A Helical Minibinder on the Strand Surface of a Fimbrial Usher Protein

The target, a fimbrial outer membrane usher protein from the Klebsiella/Raoultella group, belongs to a family of pores through which bacteria assemble and secrete surface fibres. The site considered here is made mostly of β-strands with a few flanking loops. Its chemistry is mixed: greasy side chains lie beside glycines, small polar residues and a lone acidic group. A binder must cover the greasy parts with side chains of suitable shape and also offer partners to the polar groups between them. The binder is a 71-residue helical minibinder. Both the structures and the verdicts below were computed, with each design judged on its modelled complex, and nothing was measured at the bench.

Target sequence: MQNNVTIMARQANSQPLPFAASIFDPSGKEIGVVGQGSMMFISDASVQHATVKWSGGQCTVELGKAKSKERVCR
Starting binder sequence: SEREFREALEEILSRYLKRMSEKKREKAEMFFESELQFYARNPDISERQMRRMIRQFEAFIAKEAEEEEED

In the starting model, the binder's helix 2 supplied most of the contacts. Its Phe31 lay against the target's Phe19, Ala20 and Val33, while its Met30 covered Gly32, Phe41, Ile42 and Ser43. Binder Lys27 formed a salt bridge with target Glu30 and a hydrogen bond to Ser22. Binder Glu33 and Ser34 rested on target Phe41, Gln37 reached Thr6 and Phe41, and Phe38 sat on Gln36. Binder Glu35, and Gln56 on helix 3, each touched target Phe19 and hydrogen-bonded to Gln36. Also on helix 3, Met53 met Gln36 and Phe60 met Ala20. This design was the first parent.

1. Two aromatic residues of helix 2 were replaced together, Phe31→His and Phe38→Tyr. Computed binding stayed about level, and the parent was kept. His31 touched the same three target residues as Phe31 had, namely Phe19, Ala20 and Val33. Tyr38 stayed on target Gln36 and also reached Gly37. The near-identical contacts fit the unchanged verdict, although the pair cannot show whether one substitution offset the other.

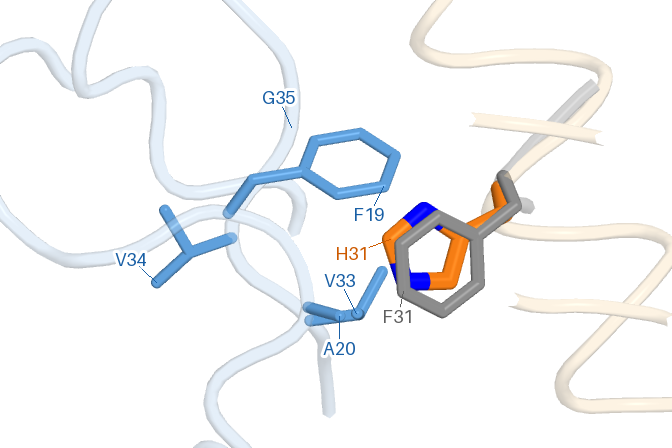
Binder Phe31→His beside target Phe19, Ala20 and Val33, with the old side chain in gray, the new one in orange and the target's residues in blue. Dashes in these pictures mark polar contacts in a single prediction; the description keeps to bonds found in a majority of the models.

2. Four substitutions were combined: Phe31→Tyr, Glu33→Asp and Glu35→Asp on helix 2, and Met53→Leu on helix 3. The design underperformed the parent in silico and was set aside. In the parent, these positions touched target Phe19, Ala20, Val33, Phe41 and Gln36. The model did not place the new complex with confidence, so the replacement contacts cannot be read. Shortening two acidic side chains may have cost reach, but nothing here separates the four changes.

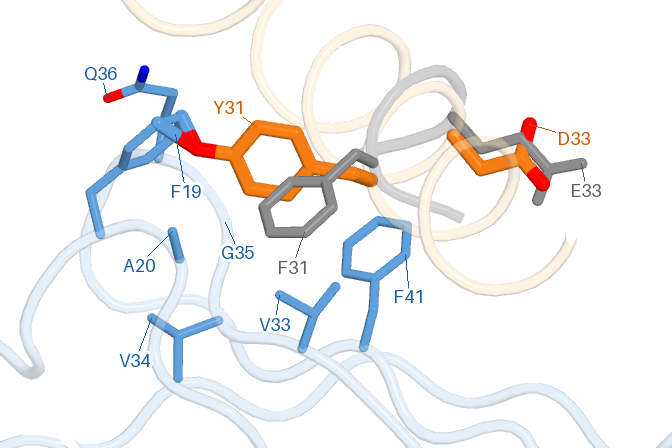
Binder Phe31→Tyr and Glu33→Asp, shown with target Phe19, Ala20, Val33, Gln36 and Phe41.

3. A single substitution, Phe31→Leu, exchanged an aromatic ring for a branched aliphatic chain in the middle of helix 2. By the model, the design was far more likely to bind, and it became the parent. Leu31 kept its packing on target Phe19 and Val33 but no longer leaned on Ala20. Nearby, binder Lys27 gave up its packing on Glu30 and gained a hydrogen bond to the backbone of Ala20. Binder Glu35 likewise gained one to the backbone of Gln36. A plausible reading is that the smaller, wholly nonpolar leucine suited this greasy patch and let its neighbours settle closer to polar groups.

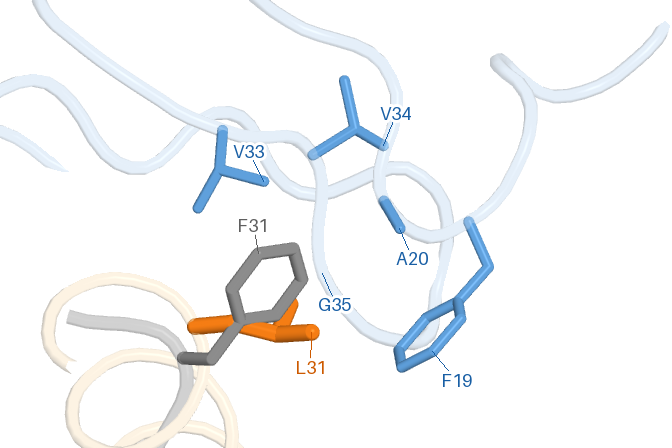
Binder Phe31→Leu beside target Phe19, Ala20 and Val33.

4. Phe38→Tyr on helix 2 was joined by Phe60→Ala on helix 3. The pair was predicted to stabilize the complex relative to the parent, a plain gain, and both substitutions were carried forward. Tyr38 stayed on target Gln36, as Phe38 had. Ala60 made only faint contact with Phe19 and Ala20, where Phe60 had packed on Ala20. Lys27 lost its packing on Ser22, and Glu35 its bond to the backbone of Gln36. The contacts therefore do not explain the gain, and the two substitutions were not separated.

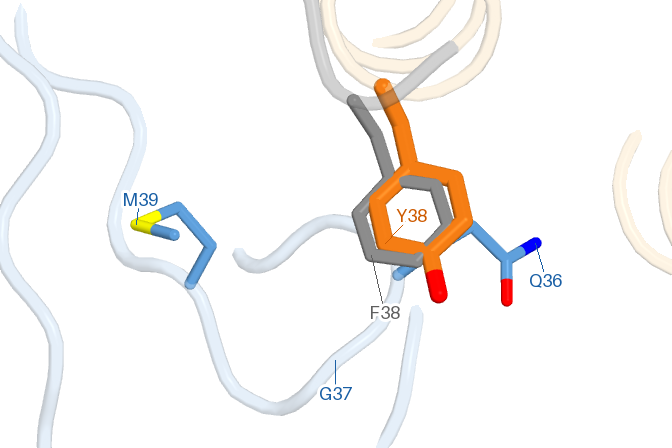
Binder Phe38→Tyr near target Gln36, Gly37 and Met39.

5. Lys23→Arg, near the start of helix 2, exchanged one positive side chain for another. Computed binding did not move appreciably, and the parent stayed in place. Lys23 had no steady contact with the target, whereas Arg23 just reached Glu30. Elsewhere, binder Arg41 lost a hydrogen bond to Thr6. With charge conserved and only a light new touch, a level result is unsurprising.

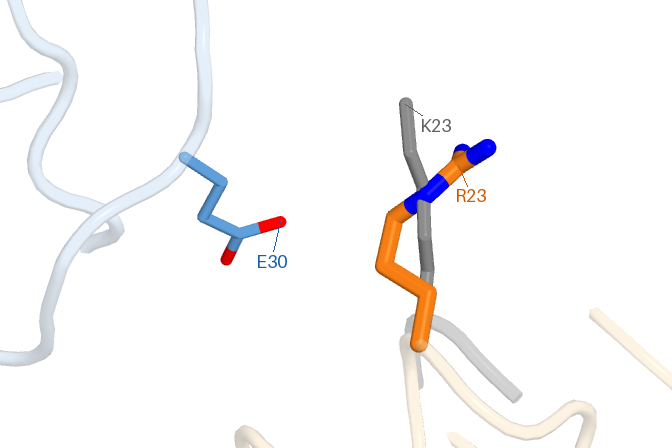
Binder Lys23→Arg near target Glu30.

6. On helix 2, Met30→Pro was paired with Glu33→Arg. The design was far less likely to bind, by the model, and was dropped. In the parent, Met30 covered target Ile31, Gly32, Phe41, Ile42 and Ser43, and Glu33 lay on Phe41. No trustworthy placement emerged for the new side chains. Proline disrupts helices, which probably contributed, but the charge reversal at position 33 came with it and its share is unknown.

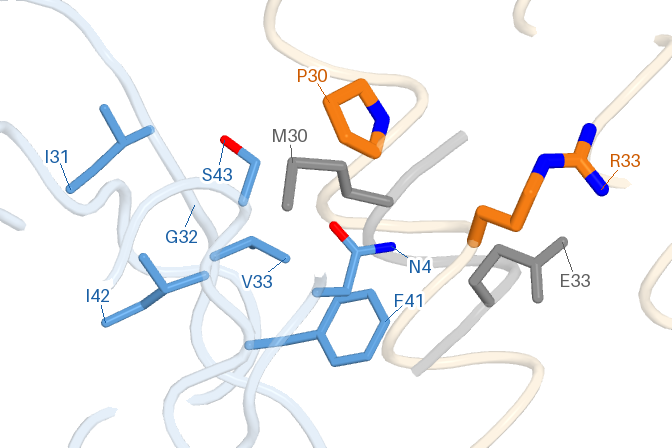
Binder Met30→Pro and Glu33→Arg, laid onto the earlier design's pose, with target Ile31, Gly32, Phe41, Ile42 and Ser43.

7. Met20→Leu changed one nonpolar residue for another in the loop before helix 2. The verdict was essentially unchanged, and the parent was retained. Neither side chain had a steady contact with the target. Met30 lost its packing on Ile31, and Arg41 its hydrogen bond to Thr6, without a visible penalty. The swap was mild and lay away from the interface, in keeping with the result.

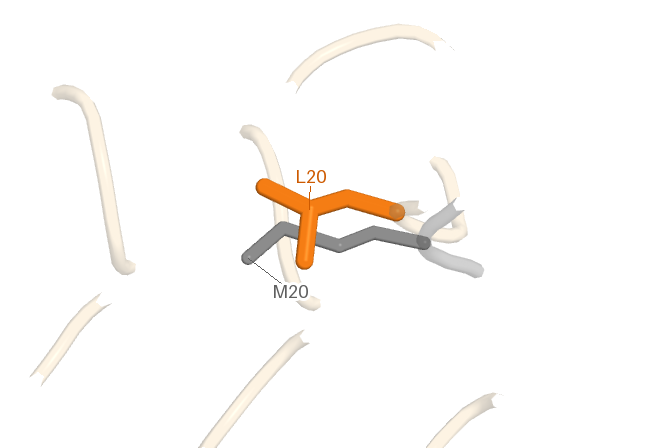
Binder Met20→Leu, with no target residue close enough to be drawn.

8. Four substitutions came together: Met20→Leu and Ser21→Gly in the loop, and Lys23→Arg and Gln37→Val on helix 2. The design outperformed its parent in silico, and all four were carried forward. Positions 20 and 21 still made no steady contact, and Arg23 only brushed target Glu30. Gln37 had barely met Thr6 and Phe41; Val37 packed on Met39 and Phe41, while Arg41 now packed on Thr6. Met20→Leu and Lys23→Arg had each been neutral alone against this same parent. Nonpolar Val37 against nonpolar neighbours is thus a likely source of the gain, though Ser21→Gly was never isolated.

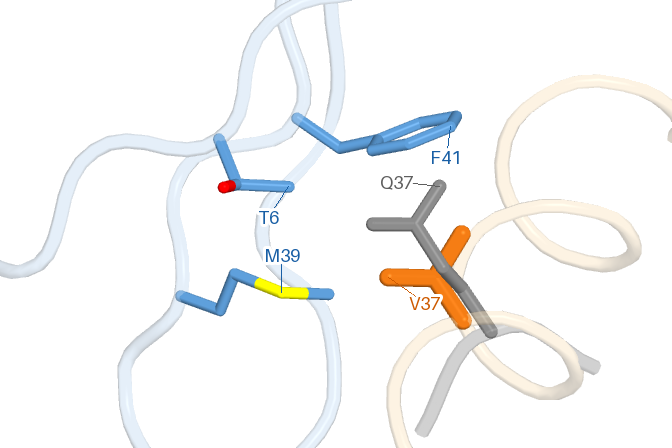
Binder Gln37→Val beside target Thr6, Met39 and Phe41.

9. Met30→Phe put an aromatic ring in place of a flexible thioether chain on helix 2. The substitution was predicted to destabilize the complex, and the parent was kept. Phe30 still packed on target Ile31, Gly32, Phe41 and Ser43. It gained Val33 and lost Ile42. Since the contact list hardly shrank, the fault may lie in fit, with a stiffer, bulkier side chain being harder to accommodate.

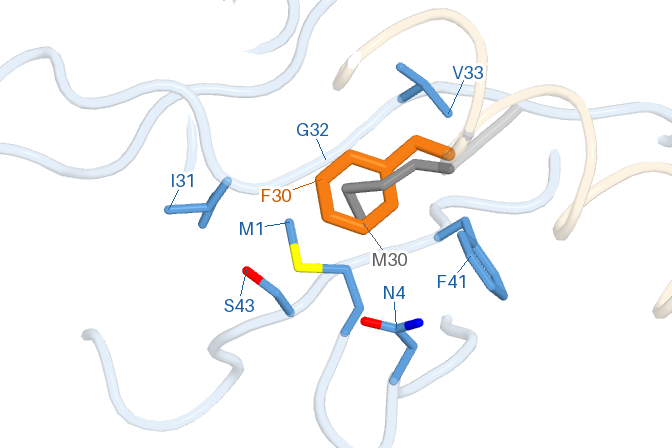
Binder Met30→Phe among target Ile31, Gly32, Val33, Phe41 and Ser43.

10. Arg23→Leu and Ser34→Gly on helix 2 were combined with Met53→Phe and Gln56→Val on helix 3. Computed binding went down sharply, and the parent stood. Leu23 lost the light touch on target Glu30, and Gly34 barely met Phe41. Phe53 still packed on Gln36. Val56 stayed on Phe19 but could no longer hydrogen-bond to Gln36. Loss of polar partners is one reasonable explanation, but this group of four does not assign the blame.

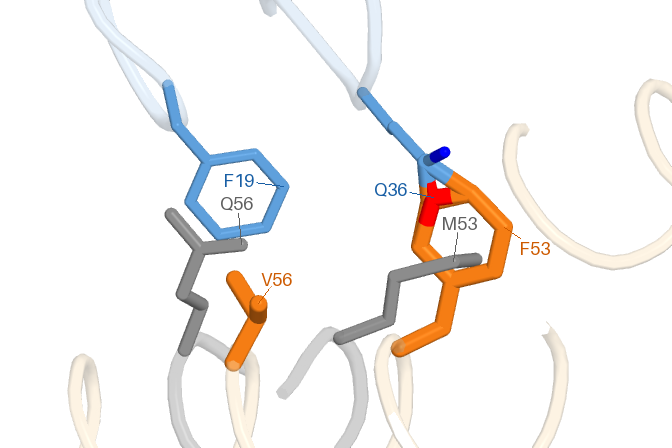
Binder Gln56→Val and Met53→Phe beside target Phe19 and Gln36.

11. Met53→Phe was then made alone on helix 3. It ranked about level with the parent, which remained in place. Phe53 packed on target Gln36 just as Met53 had, and binder Arg23 formed a salt bridge with Glu30. Either nonpolar side chain seems able to cover Gln36. This substitution by itself therefore does not account for the steep fall of the preceding design.

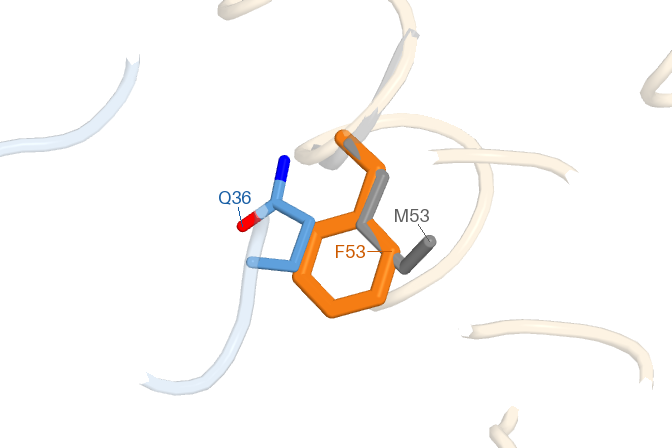
Binder Met53→Phe beside target Gln36.

12. Glu35→Asn and Arg41→Asn on helix 2 accompanied Phe57→Trp and Ala60→Glu on helix 3. The design was much less likely to bind, by the model, and was not adopted. Asn35 only grazed target Phe19 and Gln36, losing its predecessor's hydrogen bond to Gln36. Asn41 lost all contact with Thr6. Trp57 packed on Phe19 and Glu60 on Ala20, so new contacts on helix 3 did not rescue the design. The shorter side chains at 35 and 41 may have been costly, but the four effects remain entangled.

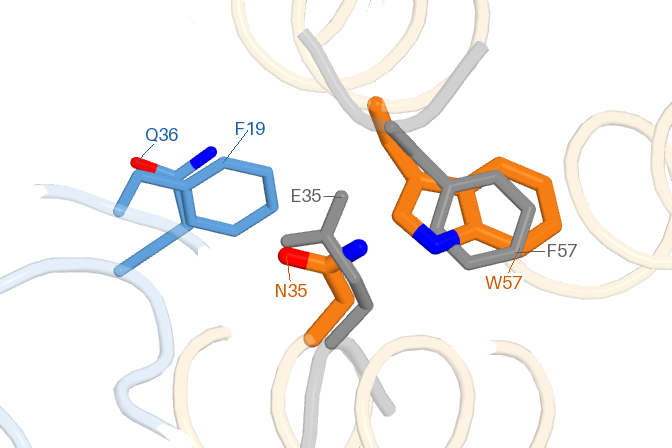
Binder Glu35→Asn and Phe57→Trp near target Phe19 and Gln36.

13. Lys27→His replaced a long, positively charged chain on helix 2 with a shorter aromatic one that can still hydrogen-bond. Computed binding was nearly unchanged, and the parent was kept. His27 retained the hydrogen bond to the backbone of target Ala20 and the packing on Val33. It packed on Ser22 instead of hydrogen-bonding to it, and gained a hydrogen bond to Glu30. One polar contact apparently made up for another.

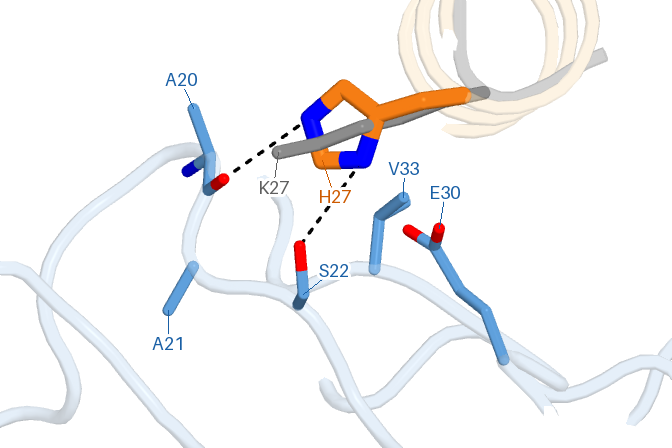
Binder Lys27→His among target Ala20, Ser22, Glu30 and Val33.

14. Ala65→Val enlarged a small nonpolar residue toward the end of helix 3. The design was more likely to bind, by the model, and became the parent. Neither side chain had a steady contact with the target. Elsewhere, binder Arg23 formed a salt bridge with Glu30, and Ala60 packed on Phe19. The gain belongs to this one substitution, but its contacts offer no direct explanation; an indirect effect through the binder's own structure is possible.

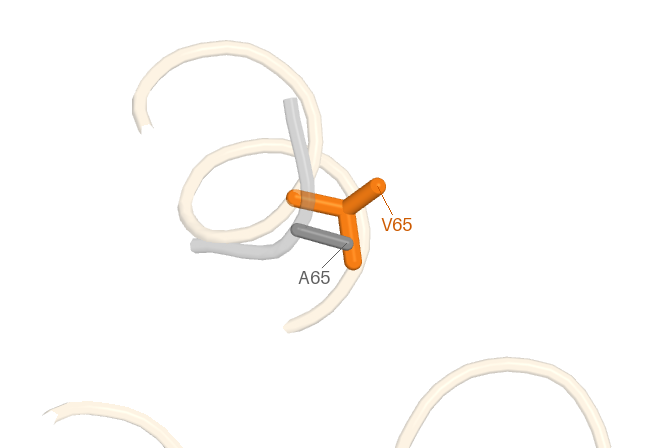
Binder Ala65→Val, with no target residue close enough to be drawn.

15. Glu33→Asp, Glu35→Ile and Arg41→Ser on helix 2 were combined with Gln56→Val on helix 3. The complex was predicted to be strongly destabilized, and the parent stayed. Asp33 lost its contact with target Phe41, and Ser41 lost Thr6. Ile35 and Val56 kept Phe19 but gave up both hydrogen bonds to Gln36. Binder Ser34 gained a hydrogen bond to the backbone of Gln36, evidently not enough to compensate. The lost polar contacts are a likely cause, shared among substitutions that cannot be ranked.

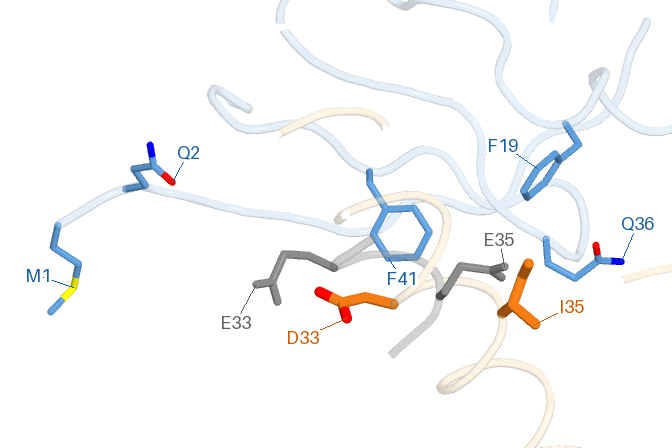
Binder Glu35→Ile and Glu33→Asp near target Phe19, Gln36 and Phe41.

16. Two helix 2 positions changed together, Arg23→Gln and Tyr38→Trp. The result was about even with the parent, which was retained. Gln23 held target Glu30 by a hydrogen bond in place of Arg23's salt bridge. Trp38 packed on Gln36, as Tyr38 had, and added Gly37. The same target residues stayed covered, which fits the even verdict, though opposing effects could be hidden in the pair.

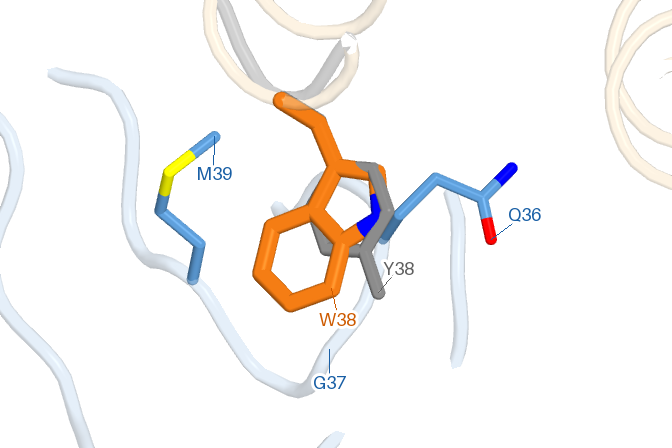
Binder Tyr38→Trp beside target Gln36 and Gly37.

17. Met30→Glu placed a negative charge on helix 2 where a nonpolar chain had been. Computed binding again held about steady, and the parent was not replaced. Met30 had packed on target Ile31, Gly32, Phe41, Ile42 and Ser43. Glu30 only skimmed Asn4, Ile31, Gly32, Val33, Phe41 and Ser43. The weaker contacts would suggest a loss that the model did not report, so they do not explain the result.

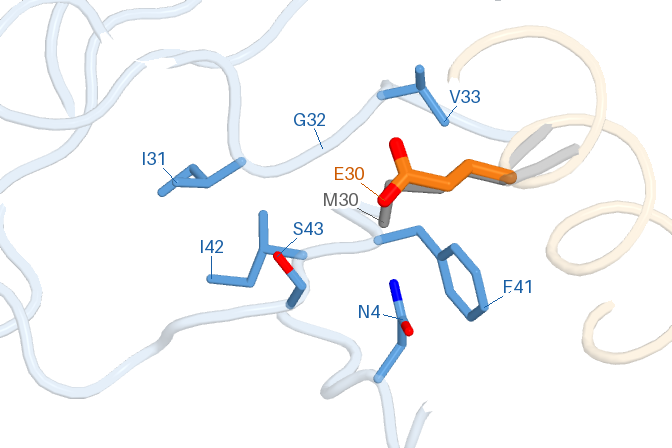
Binder Met30→Glu among target Asn4, Ile31, Gly32, Val33, Phe41 and Ser43.

The best design overall was therefore the one that arose with Ala65→Val. It carried Met20→Leu, Ser21→Gly, Lys23→Arg, Phe31→Leu, Gln37→Val, Phe38→Tyr, Phe60→Ala and Ala65→Val, and was predicted to bind far better than the starting design.

Final binder sequence: SEREFREALEEILSRYLKRLGERKREKAEMLFESELVYYARNPDISERQMRRMIRQFEAAIAKEVEEEEED

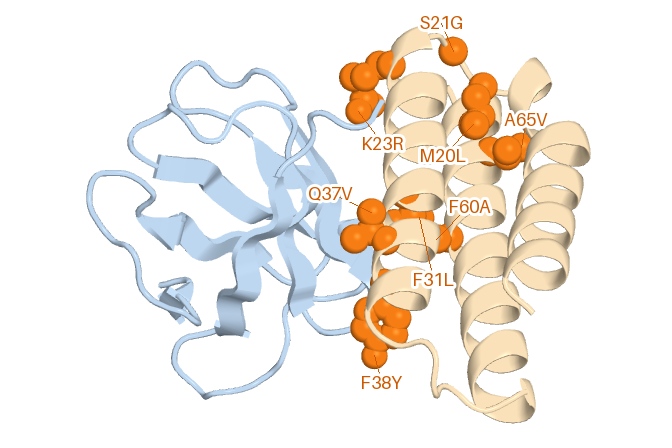
The whole final complex, with the target in pale blue, the binder in pale orange and the side chains that differ from the start as orange spheres.

What this target appears to want is a helix that sets nonpolar side chains against its greasy strand residues and keeps polar ones at the edges. The clearest preference is at binder position 31, facing target Phe19, Ala20 and Val33. There the predictions favor leucine over phenylalanine; histidine and tyrosine brought no gain in the combinations that contained them. Valine at 37, against Met39 and Phe41, is a probable second asset, though it arrived in company.

Position 30 is subtler. Methionine covers the strand surface well, and phenylalanine was predicted to be worse, yet glutamate held level. Greasiness alone is evidently not the rule, and bulk deserves caution. Proline is a poor prospect inside this helix, although its only appearance was in a pair.

Around the rim, the predictions favor keeping Glu35 and Gln56 for Gln36, Arg41 for Thr6, and Glu33 over Phe41. Every design that altered any of these fell, but always with several changes at once, so their separate worth is unproven. Position 27 calls for a side chain able to hydrogen-bond near Ala20, Ser22 and Glu30, and lysine and histidine served about equally. At 23, arginine can pair with Glu30, but lysine and glutamine ranked similarly in the designs that contained them.

Over Gln36, position 38 accepted phenylalanine, tyrosine or tryptophan without a clear ranking, and position 53 took methionine or phenylalanine equally well. Alanine at 60 came in with a favorable pair, while glutamate there appeared only in a design that fell steeply. Finally, valine at 65 improved the prediction without touching the target, a reminder that the contact list is not the whole account.